# Refining a minibinder against ClpS, swap by swap

The binder covers a patch of ClpS, the ATP-dependent Clp protease adaptor from Bacteroidota, where a polar loop borders a helical surface and a short stretch of strand. Hydrophobic side chains lie among acidic ones here, so both shape and charge come into play. The starting design is a helical minibinder of 64 residues.

Target sequence: MSNTKELQKSITLEQTVQEHQLVVHNDEINTFDWVIQSLVEICDHSQEQAEQCAMIIHHKGRYSVQHGLLDKLQPMKSGLTDRGIGATIE

Starting binder: GFRGFRFFLREKFIKMDEEEFEKYAEEMIRFLARELGEEVDPESVRRVLSYNYRLDKAEAERLR

Modelled complex:
Amino acid sequence: MSNTKELQKSITLEQTVQEHQLVVHNDEINTFDWVIQSLVEICDHSQEQAEQCAMIIHHKGRYSVQHGLLDKLQPMKSGLTDRGIGATIE
Amino acid sequence: GFRGFRFFLREKFIKMDEEEFEKYAEEMIRFLARELGEEVDPESVRRVLSYNYRLDKAEAERLR
């Protein structure tokens, strides 16, 4: 009981202070243009960077588009998923 | 894959002259090699991009 709560608190704290990756996943619903626009608007990409990342996601199925702490990445993930783009923090 | 990839490339390519295309292709190849390393064959990527560029330009000129 107490050990389970302490372990959960320790795991949560570790995730808050460590670096993570924001990964965008390929799909068959979104257009190239919509994904590119979303990376520029939400993930602070230049147009060129967004085009390059969209190409890799399209070709390889997934790619990290940003990195940082959870407080940086969580709003970006939410913005992408609100637009129908699959994204995870890893 | 994401929709409209072929249309996206065609729309970019018909607006590029050869110098602009060469810069685009070199930047894309450098980016892919940096991010994917040995998984990408730069010559194969260049061949595919160049083939599609020439095809798209030829079609655009024919329809002028």

All structures and binding outcomes here are computational estimates, and none has been measured. Each variant is built on the current lead, the best design so far, and compared with it. Swaps always refer to binder residues.

## 1. F5L

F5L appears beneficial to predicted binding. In the binder's first helix, F5 rests against target F32 and M55. Leucine keeps both partners and also reaches target H58, suggesting that a smaller, branched side chain fits this spot better than a flat ring. F5L is carried forward.

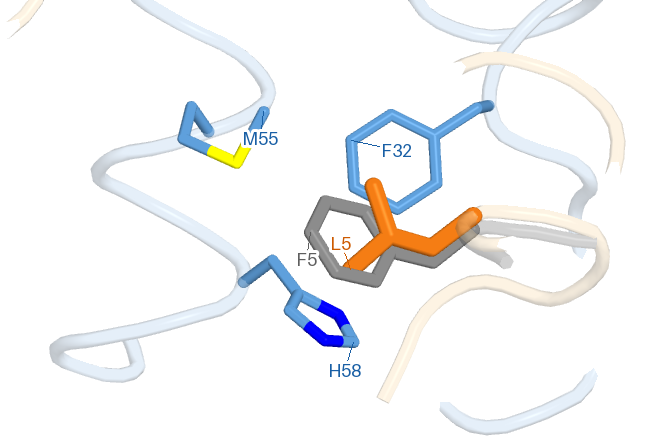
F5L beside target F32, M55 and H58, with the old side chain in gray, the new one in orange and target residues in blue. These views use one predicted model apiece and draw its polar contacts as dashes; the text goes by what most predictions agree on, which may be fewer bonds.

## 2. E27R

When E27R is introduced, the complex is predicted to be much tighter. E27, in the binder's second helix, only grazes target Q52, and in the starting design it sits near the like charge of target E48. Arginine lies against E48 and forms a salt bridge, so turning repulsion into attraction probably explains much of the gain. Binder Y24 now touches E48 too, while binder G1 and R3 add hydrogen bonds to target E28 and I29. E27R is kept.

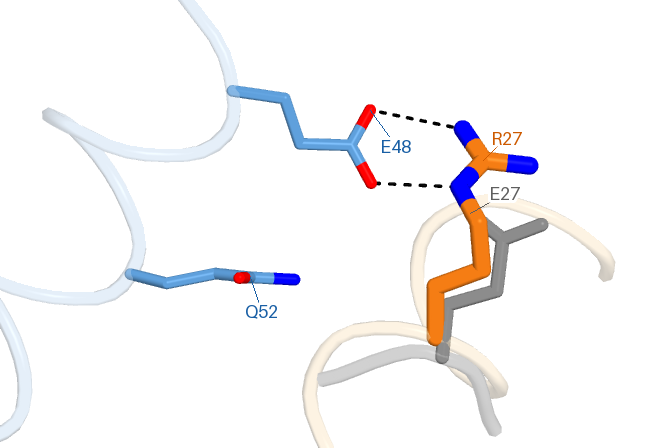
E27R with target E48 and Q52.

## 3. G1Q+F8W+Y24W

The G1Q+F8W+Y24W variant is expected to bind more tightly than the current lead. At the binder's N-terminus, Q1 trades a backbone hydrogen bond to target E28 for bonds to the backbones of target D27 and H58. In the first helix, W8 retains target F32, I36 and E51 and adds D33. In the second, W24 still hydrogen-bonds to target E51 but leaves E48. All three swaps are kept, though their contributions cannot be separated.

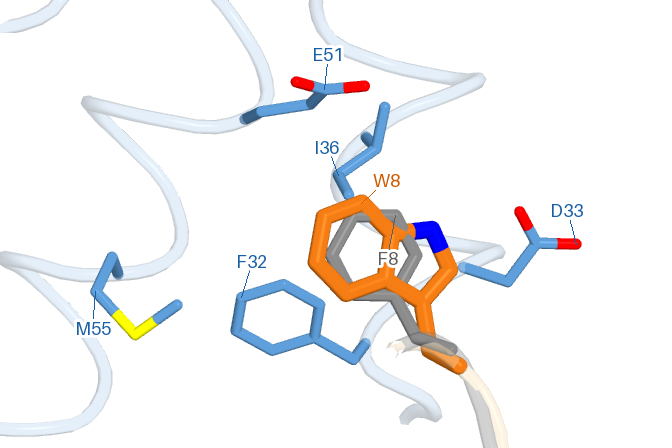
F8W with target F32, D33, I36, E51 and M55.

## 4. E35Y

In this binder, E35Y reduces predicted binding. E35, in the second helix, leans on target I56 and Y63 and hydrogen-bonds to Y63. Tyrosine touches the same residues without that bond, which suggests that extra bulk cannot replace the polar interaction. The current lead keeps E35.

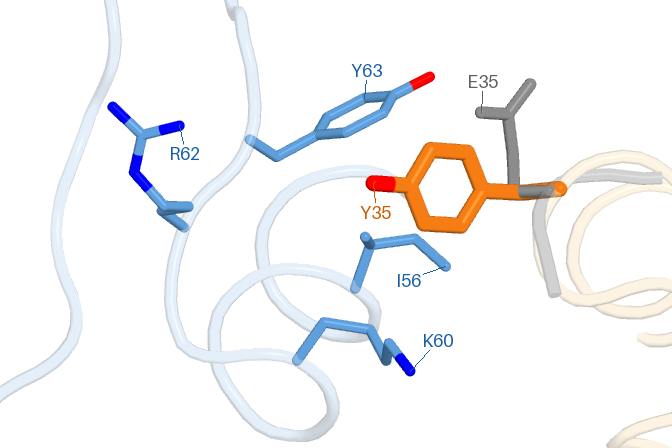
E35Y with target I56, K60, R62 and Y63.

## 5. Q1L+F31H+E35I

Q1L+F31H+E35I appears strongly detrimental to predicted binding. Binder L1 keeps the backbone bond to target D27 but loses glutamine's hydrogen bond to target H58. In the second helix, H31 holds target Q52 and I56 but gives up Y63, and binder I35 cannot hydrogen-bond to Y63. A looser hold on that tyrosine may contribute, and a new bond from binder E39 to target H59 does not compensate. None of the swaps is kept.

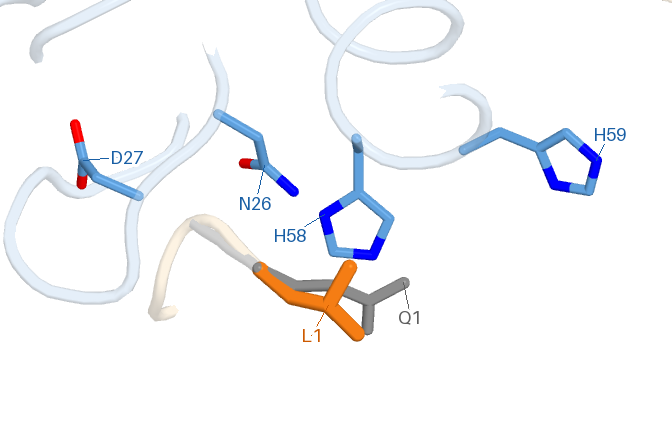
Q1L with target N26, D27, H58 and H59.

## 6. F31A+E35K+L36E

With F31A+E35K+L36E, the modelled complex is much weaker. All three swaps sit in the binder's second helix. A31 touches target Q52 but no longer reaches I56 or Y63, K35 loses the hydrogen bond to Y63, and E36 abandons leucine's contacts with target I56 and K60. Stripping hydrophobic cover from around I56 is a likely cause. The current lead stands.

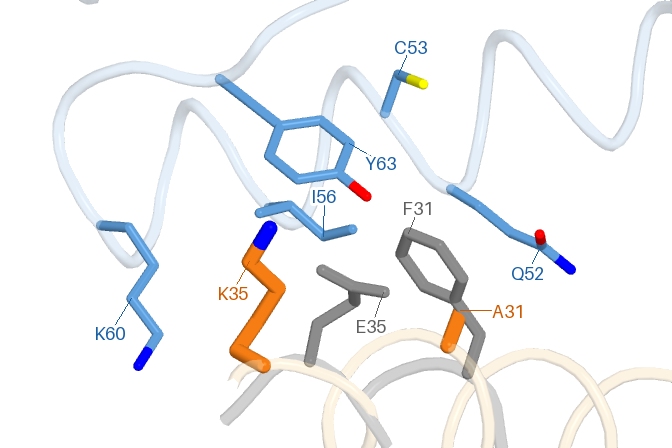
E35K and F31A with target Q52, C53, I56, K60 and Y63.

## 7. Q1H+F2L+W8Y+E35D

The Q1H+F2L+W8Y+E35D variant is predicted to bind less tightly than the current lead. Binder H1 preserves glutamine's contacts, and Y8 preserves tryptophan's while adding hydrogen bonds to target Q47 and E51. In the N-terminal loop, L2 gains target N30 but stops nestling against N26, D27 and I57. The shorter binder D35 still bonds to target Y63 but misses I56, and binder L5 and L32 lose target H58 and M55, respectively. Lost packing may outweigh the added bonds, and the variant is dropped.

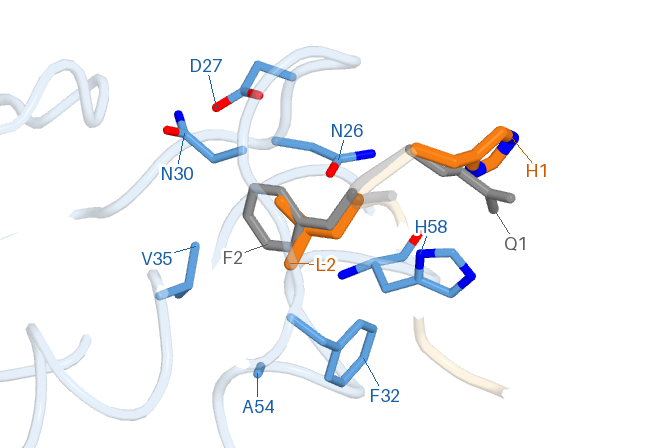
F2L and Q1H with target N26, D27, N30, F32, V35 and H58.

## 8. S44E

S44E does not appreciably alter predicted binding. Position 44 lies in the binder's third helix, where neither serine nor glutamate makes lasting contact with ClpS. The added charge is presumably too remote to matter, and S44 stays.

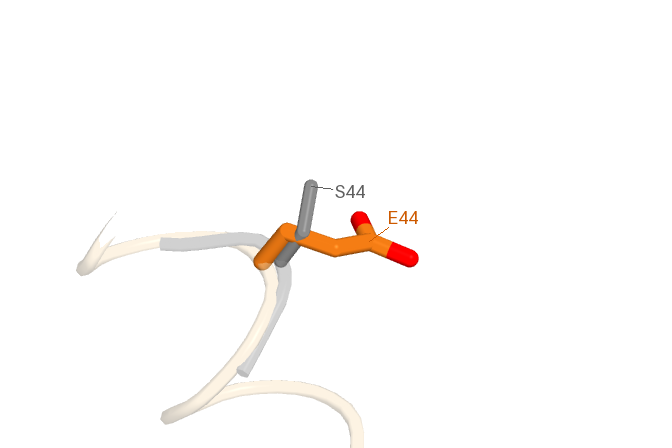
S44E, with no target residue near enough to be drawn.

## 9. W8I+M28K+F31R

W8I+M28K+F31R appears highly damaging to predicted binding. In the current lead, W8 covers the area around target F32 and I36, M28 in the second helix meets target E51, Q52 and M55, and F31 meets target Q52, I56 and Y63. The variant cannot be placed reliably on ClpS, so its contacts are unknown. Shrinking one hydrophobic side chain and charging two others plausibly disrupts the binding face. The swaps are discarded.

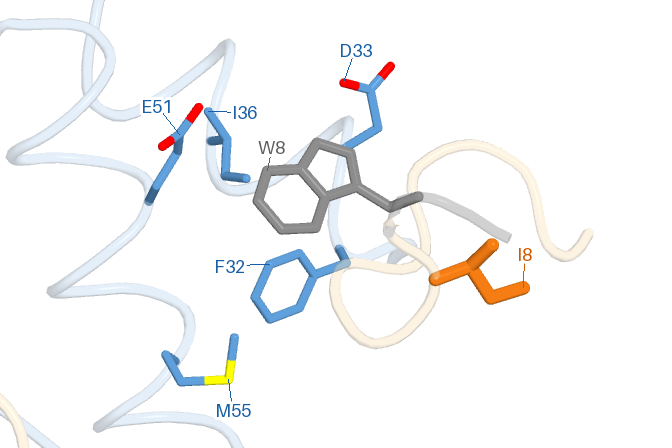
W8I laid onto the current lead's pose, with target F32, D33, I36, E51 and M55.

## 10. Q1L+F2N+L5M+R27H

When Q1L+F2N+L5M+R27H is introduced, the computed complex is far weaker. The binder's N-terminal loop seems to slip: L1 takes over F2's place against target F32 and V35, N2 bonds to the backbone of target N30, and R3 loses its backbone bonds to target N30 and F32. Binder M5 loses target H58, and H27 replaces the salt bridge to target E48 with a hydrogen bond. A new salt bridge between binder E39 and target K60 does not offset these changes, and the current lead remains.

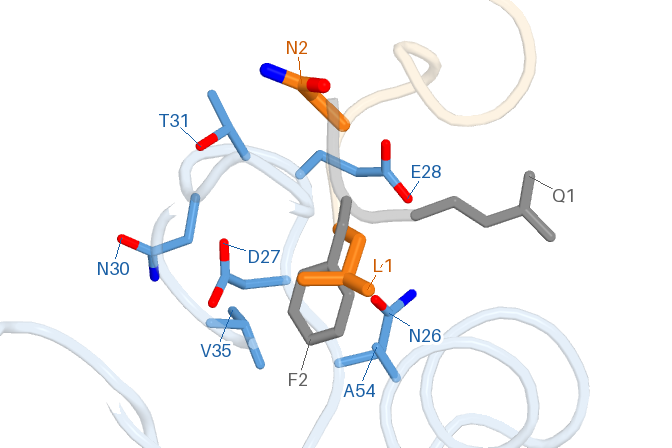
F2N and Q1L with target N26, D27, E28, N30, T31 and V35.

## 11. Q1H+R3I+W24L

The Q1H+R3I+W24L variant is expected to bind far less tightly than the current lead. Before the swaps, binder Q1 and R3 form backbone bonds with target D27, N30 and F32, and binder W24 hydrogen-bonds to target E51. No trustworthy arrangement emerges for the variant, so contacts cannot explain the result. Leucine's side chain cannot supply the bond to E51, but that is only one possible cause. Nothing is carried forward.

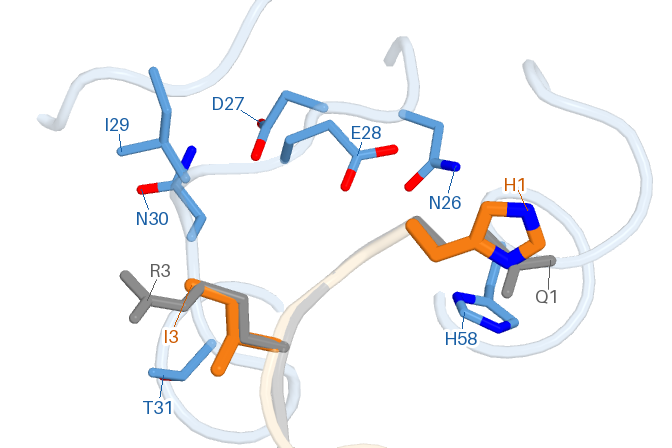
R3I and Q1H with target N26 through T31 and H58.

## 12. R3L

In this binder, R3L leaves predicted binding about the same. Leucine, like arginine, lies along target E28, I29 and T31 and makes backbone hydrogen bonds with target N30 and F32. This loop position seems to rely on its backbone and packing more than on positive charge. The current lead retains R3.

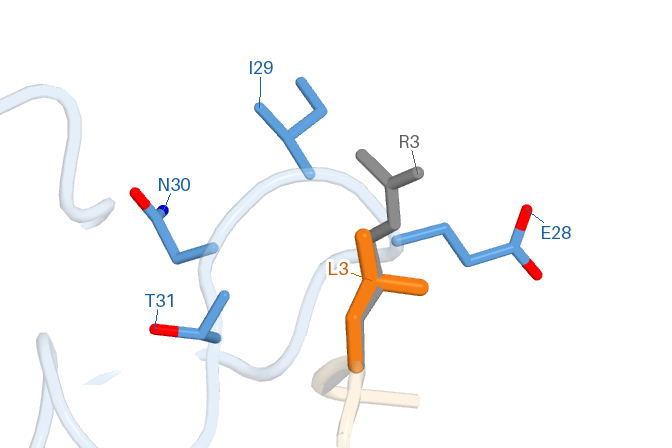
R3L with target E28, I29, N30 and T31.

## 13. L5V+K12H+R27A+L36E

L5V+K12H+R27A+L36E appears very unfavorable for predicted binding. H12, in the binder's first helix, loses lysine's salt bridge to target E51. Binder A27 loses the bridge to target E48 and makes only a backbone bond to Q52. Hydrophobic contact thins too, as binder V5 and L32 lose target M55 and binder E36 loses target I56. Both kinds of loss probably contribute, and the variant is set aside.

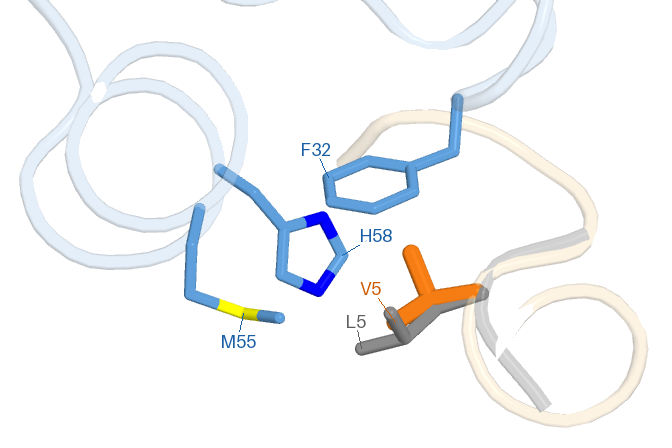
L5V with target F32, M55 and H58.

## 14. R27Y

Once R27Y is introduced, the predicted complex is much weaker. Tyrosine gives up arginine's packing and salt bridge with target E48 and merely brushes target Q52. Because this swap comes alone, it supports the inference from E27R that a positive side chain reaching E48 is particularly valuable. R27 stays.

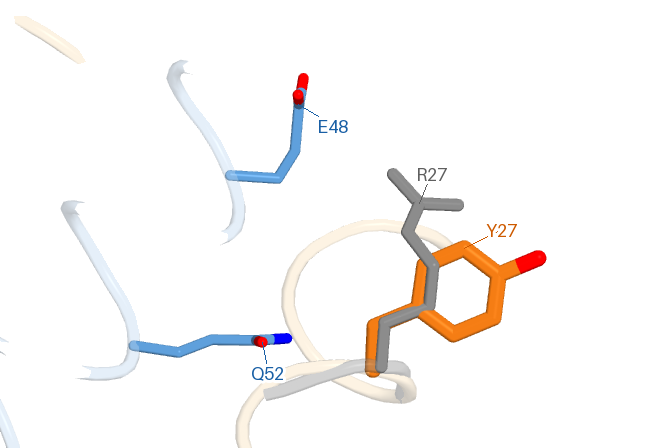
R27Y with target E48 and Q52.

## 15. L5Y+W8D+M28I+F31Y

The L5Y+W8D+M28I+F31Y variant is predicted to bind much less tightly than the current lead. The original binder residues together cover target F32, I36, M55, I56 and Y63. The variant's placement is too uncertain to show new contacts. Aspartate near target D33 and E51 could be repelled, and the tyrosines could crowd the interface, but these remain guesses. The current lead is unchanged.

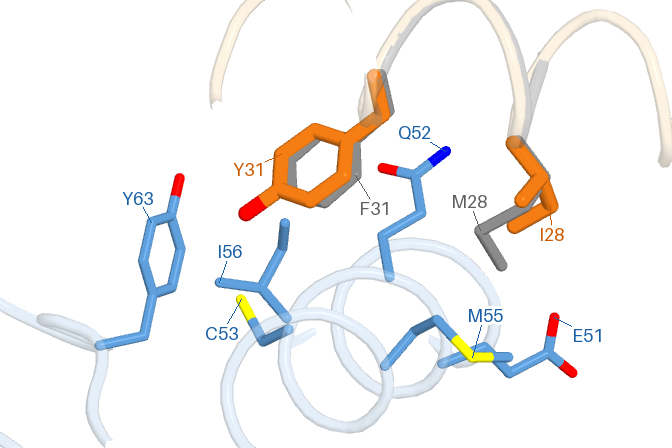
F31Y and M28I laid onto the current lead's pose, with target E51, Q52, M55, I56 and Y63.

## 16. D17T+L32M+E39M+V48T

In this binder, D17T+L32M+E39M+V48T boosts predicted binding. M32, in the second helix, keeps target M55 but loses I56. Binder loop residue M39 skims target H59, where glutamate had no stable contact, and binder E35 gains a backbone hydrogen bond to target K60. Positions 17, in a loop, and 48, in the third helix, have no lasting target contact before or after. These small shifts do not clearly explain the gain. All four swaps are carried forward.

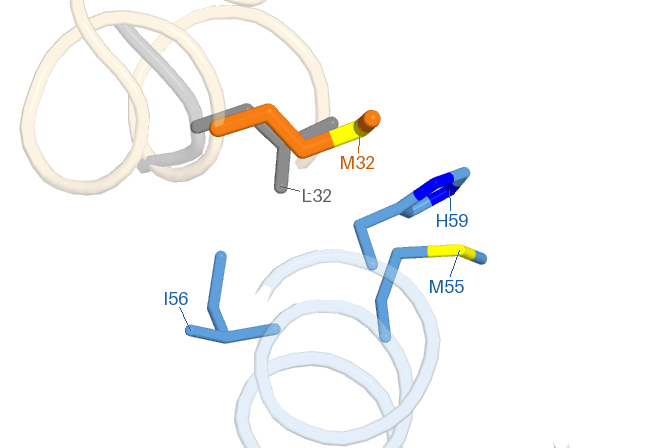
L32M with target M55, I56 and H59.

## 17. W8V

W8V appears detrimental to predicted binding. Valine still touches target F32 and D33 but falls short of I36 and E51. The binder's N-terminal loop also adjusts: F2 trades packing against target H58 for N30, and R3 loses packing against target E28 and I29 while gaining a bond to the I29 backbone. A large ring seems better able to span this patch, and W8 is retained.

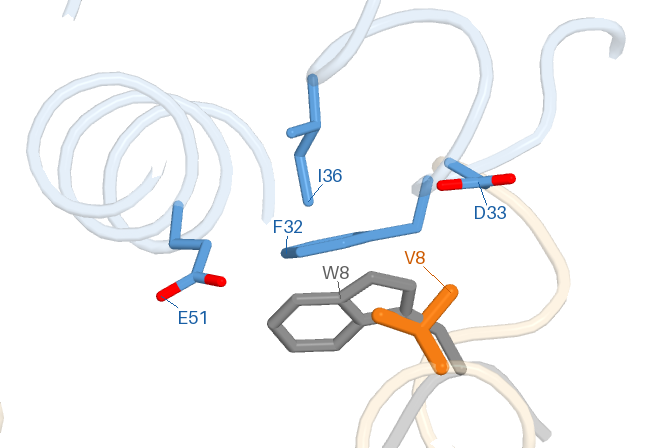
W8V with target F32, D33, I36 and E51.

## 18. Q1R

When Q1R is introduced, the modelled complex is about as tight as before. Arginine keeps the backbone bond to target D27 and still touches and hydrogen-bonds to target H58. Either long polar side chain seems adequate here, so the current lead keeps Q1.

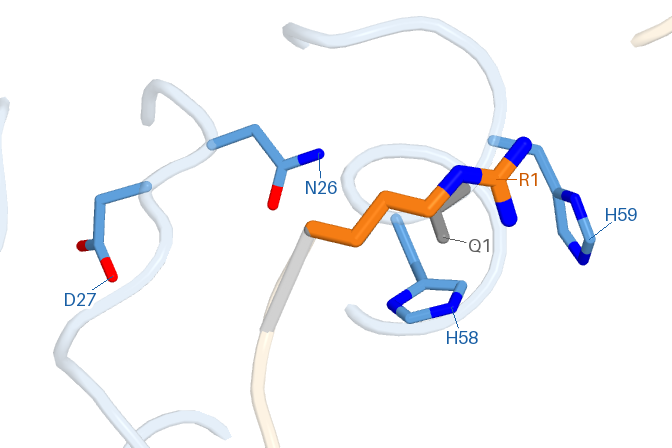
Q1R with target N26, D27, H58 and H59.

## What ClpS wants from a binder

The best design is variant 16, which carries G1Q+F5L+F8W+D17T+Y24W+E27R+L32M+E39M+V48T. It is predicted to bind far better than the starting design, and its interface is modelled with confidence.

Final binder: QFRGLRFWLREKFIKMTEEEFEKWAERMIRFMARELGEMVDPESVRRTLSYNYRLDKAEAERLR

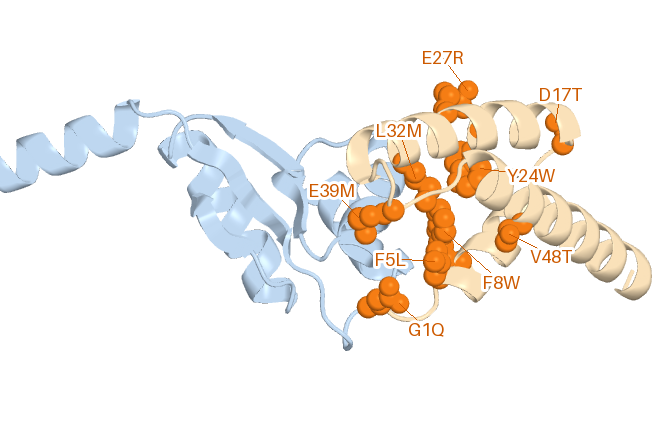
The final complex, with ClpS in pale blue, the binder in pale orange and side chains that differ from the start as orange spheres.

Along the target's polar loop, the predictions favor backbone hydrogen bonds from binder positions 1 to 3, with F2 tucked against target F32, V35 and I57. Position 1 accepts glutamine or arginine, and position 3 arginine or leucine.

Across the target's helices, they favor leucine over phenylalanine at binder position 5 and tryptophan over valine at position 8. Binder M28, F31, M32 and L36 supply hydrophobic cover for target M55 and I56, although their individual worth is uncertain because they change only in combinations.

The clearest polar preference is for arginine at binder position 27, paired with target E48. Glutamate at 35 provides a hydrogen bond to target Y63, while binder K12 and W24 engage target E51. The predictions argue against losing the E48 salt bridge or the Y63 hydrogen bond, and against combinations that displace the N-terminal loop or put charges in place of the hydrophobic residues at binder positions 8, 28, 31 and 36.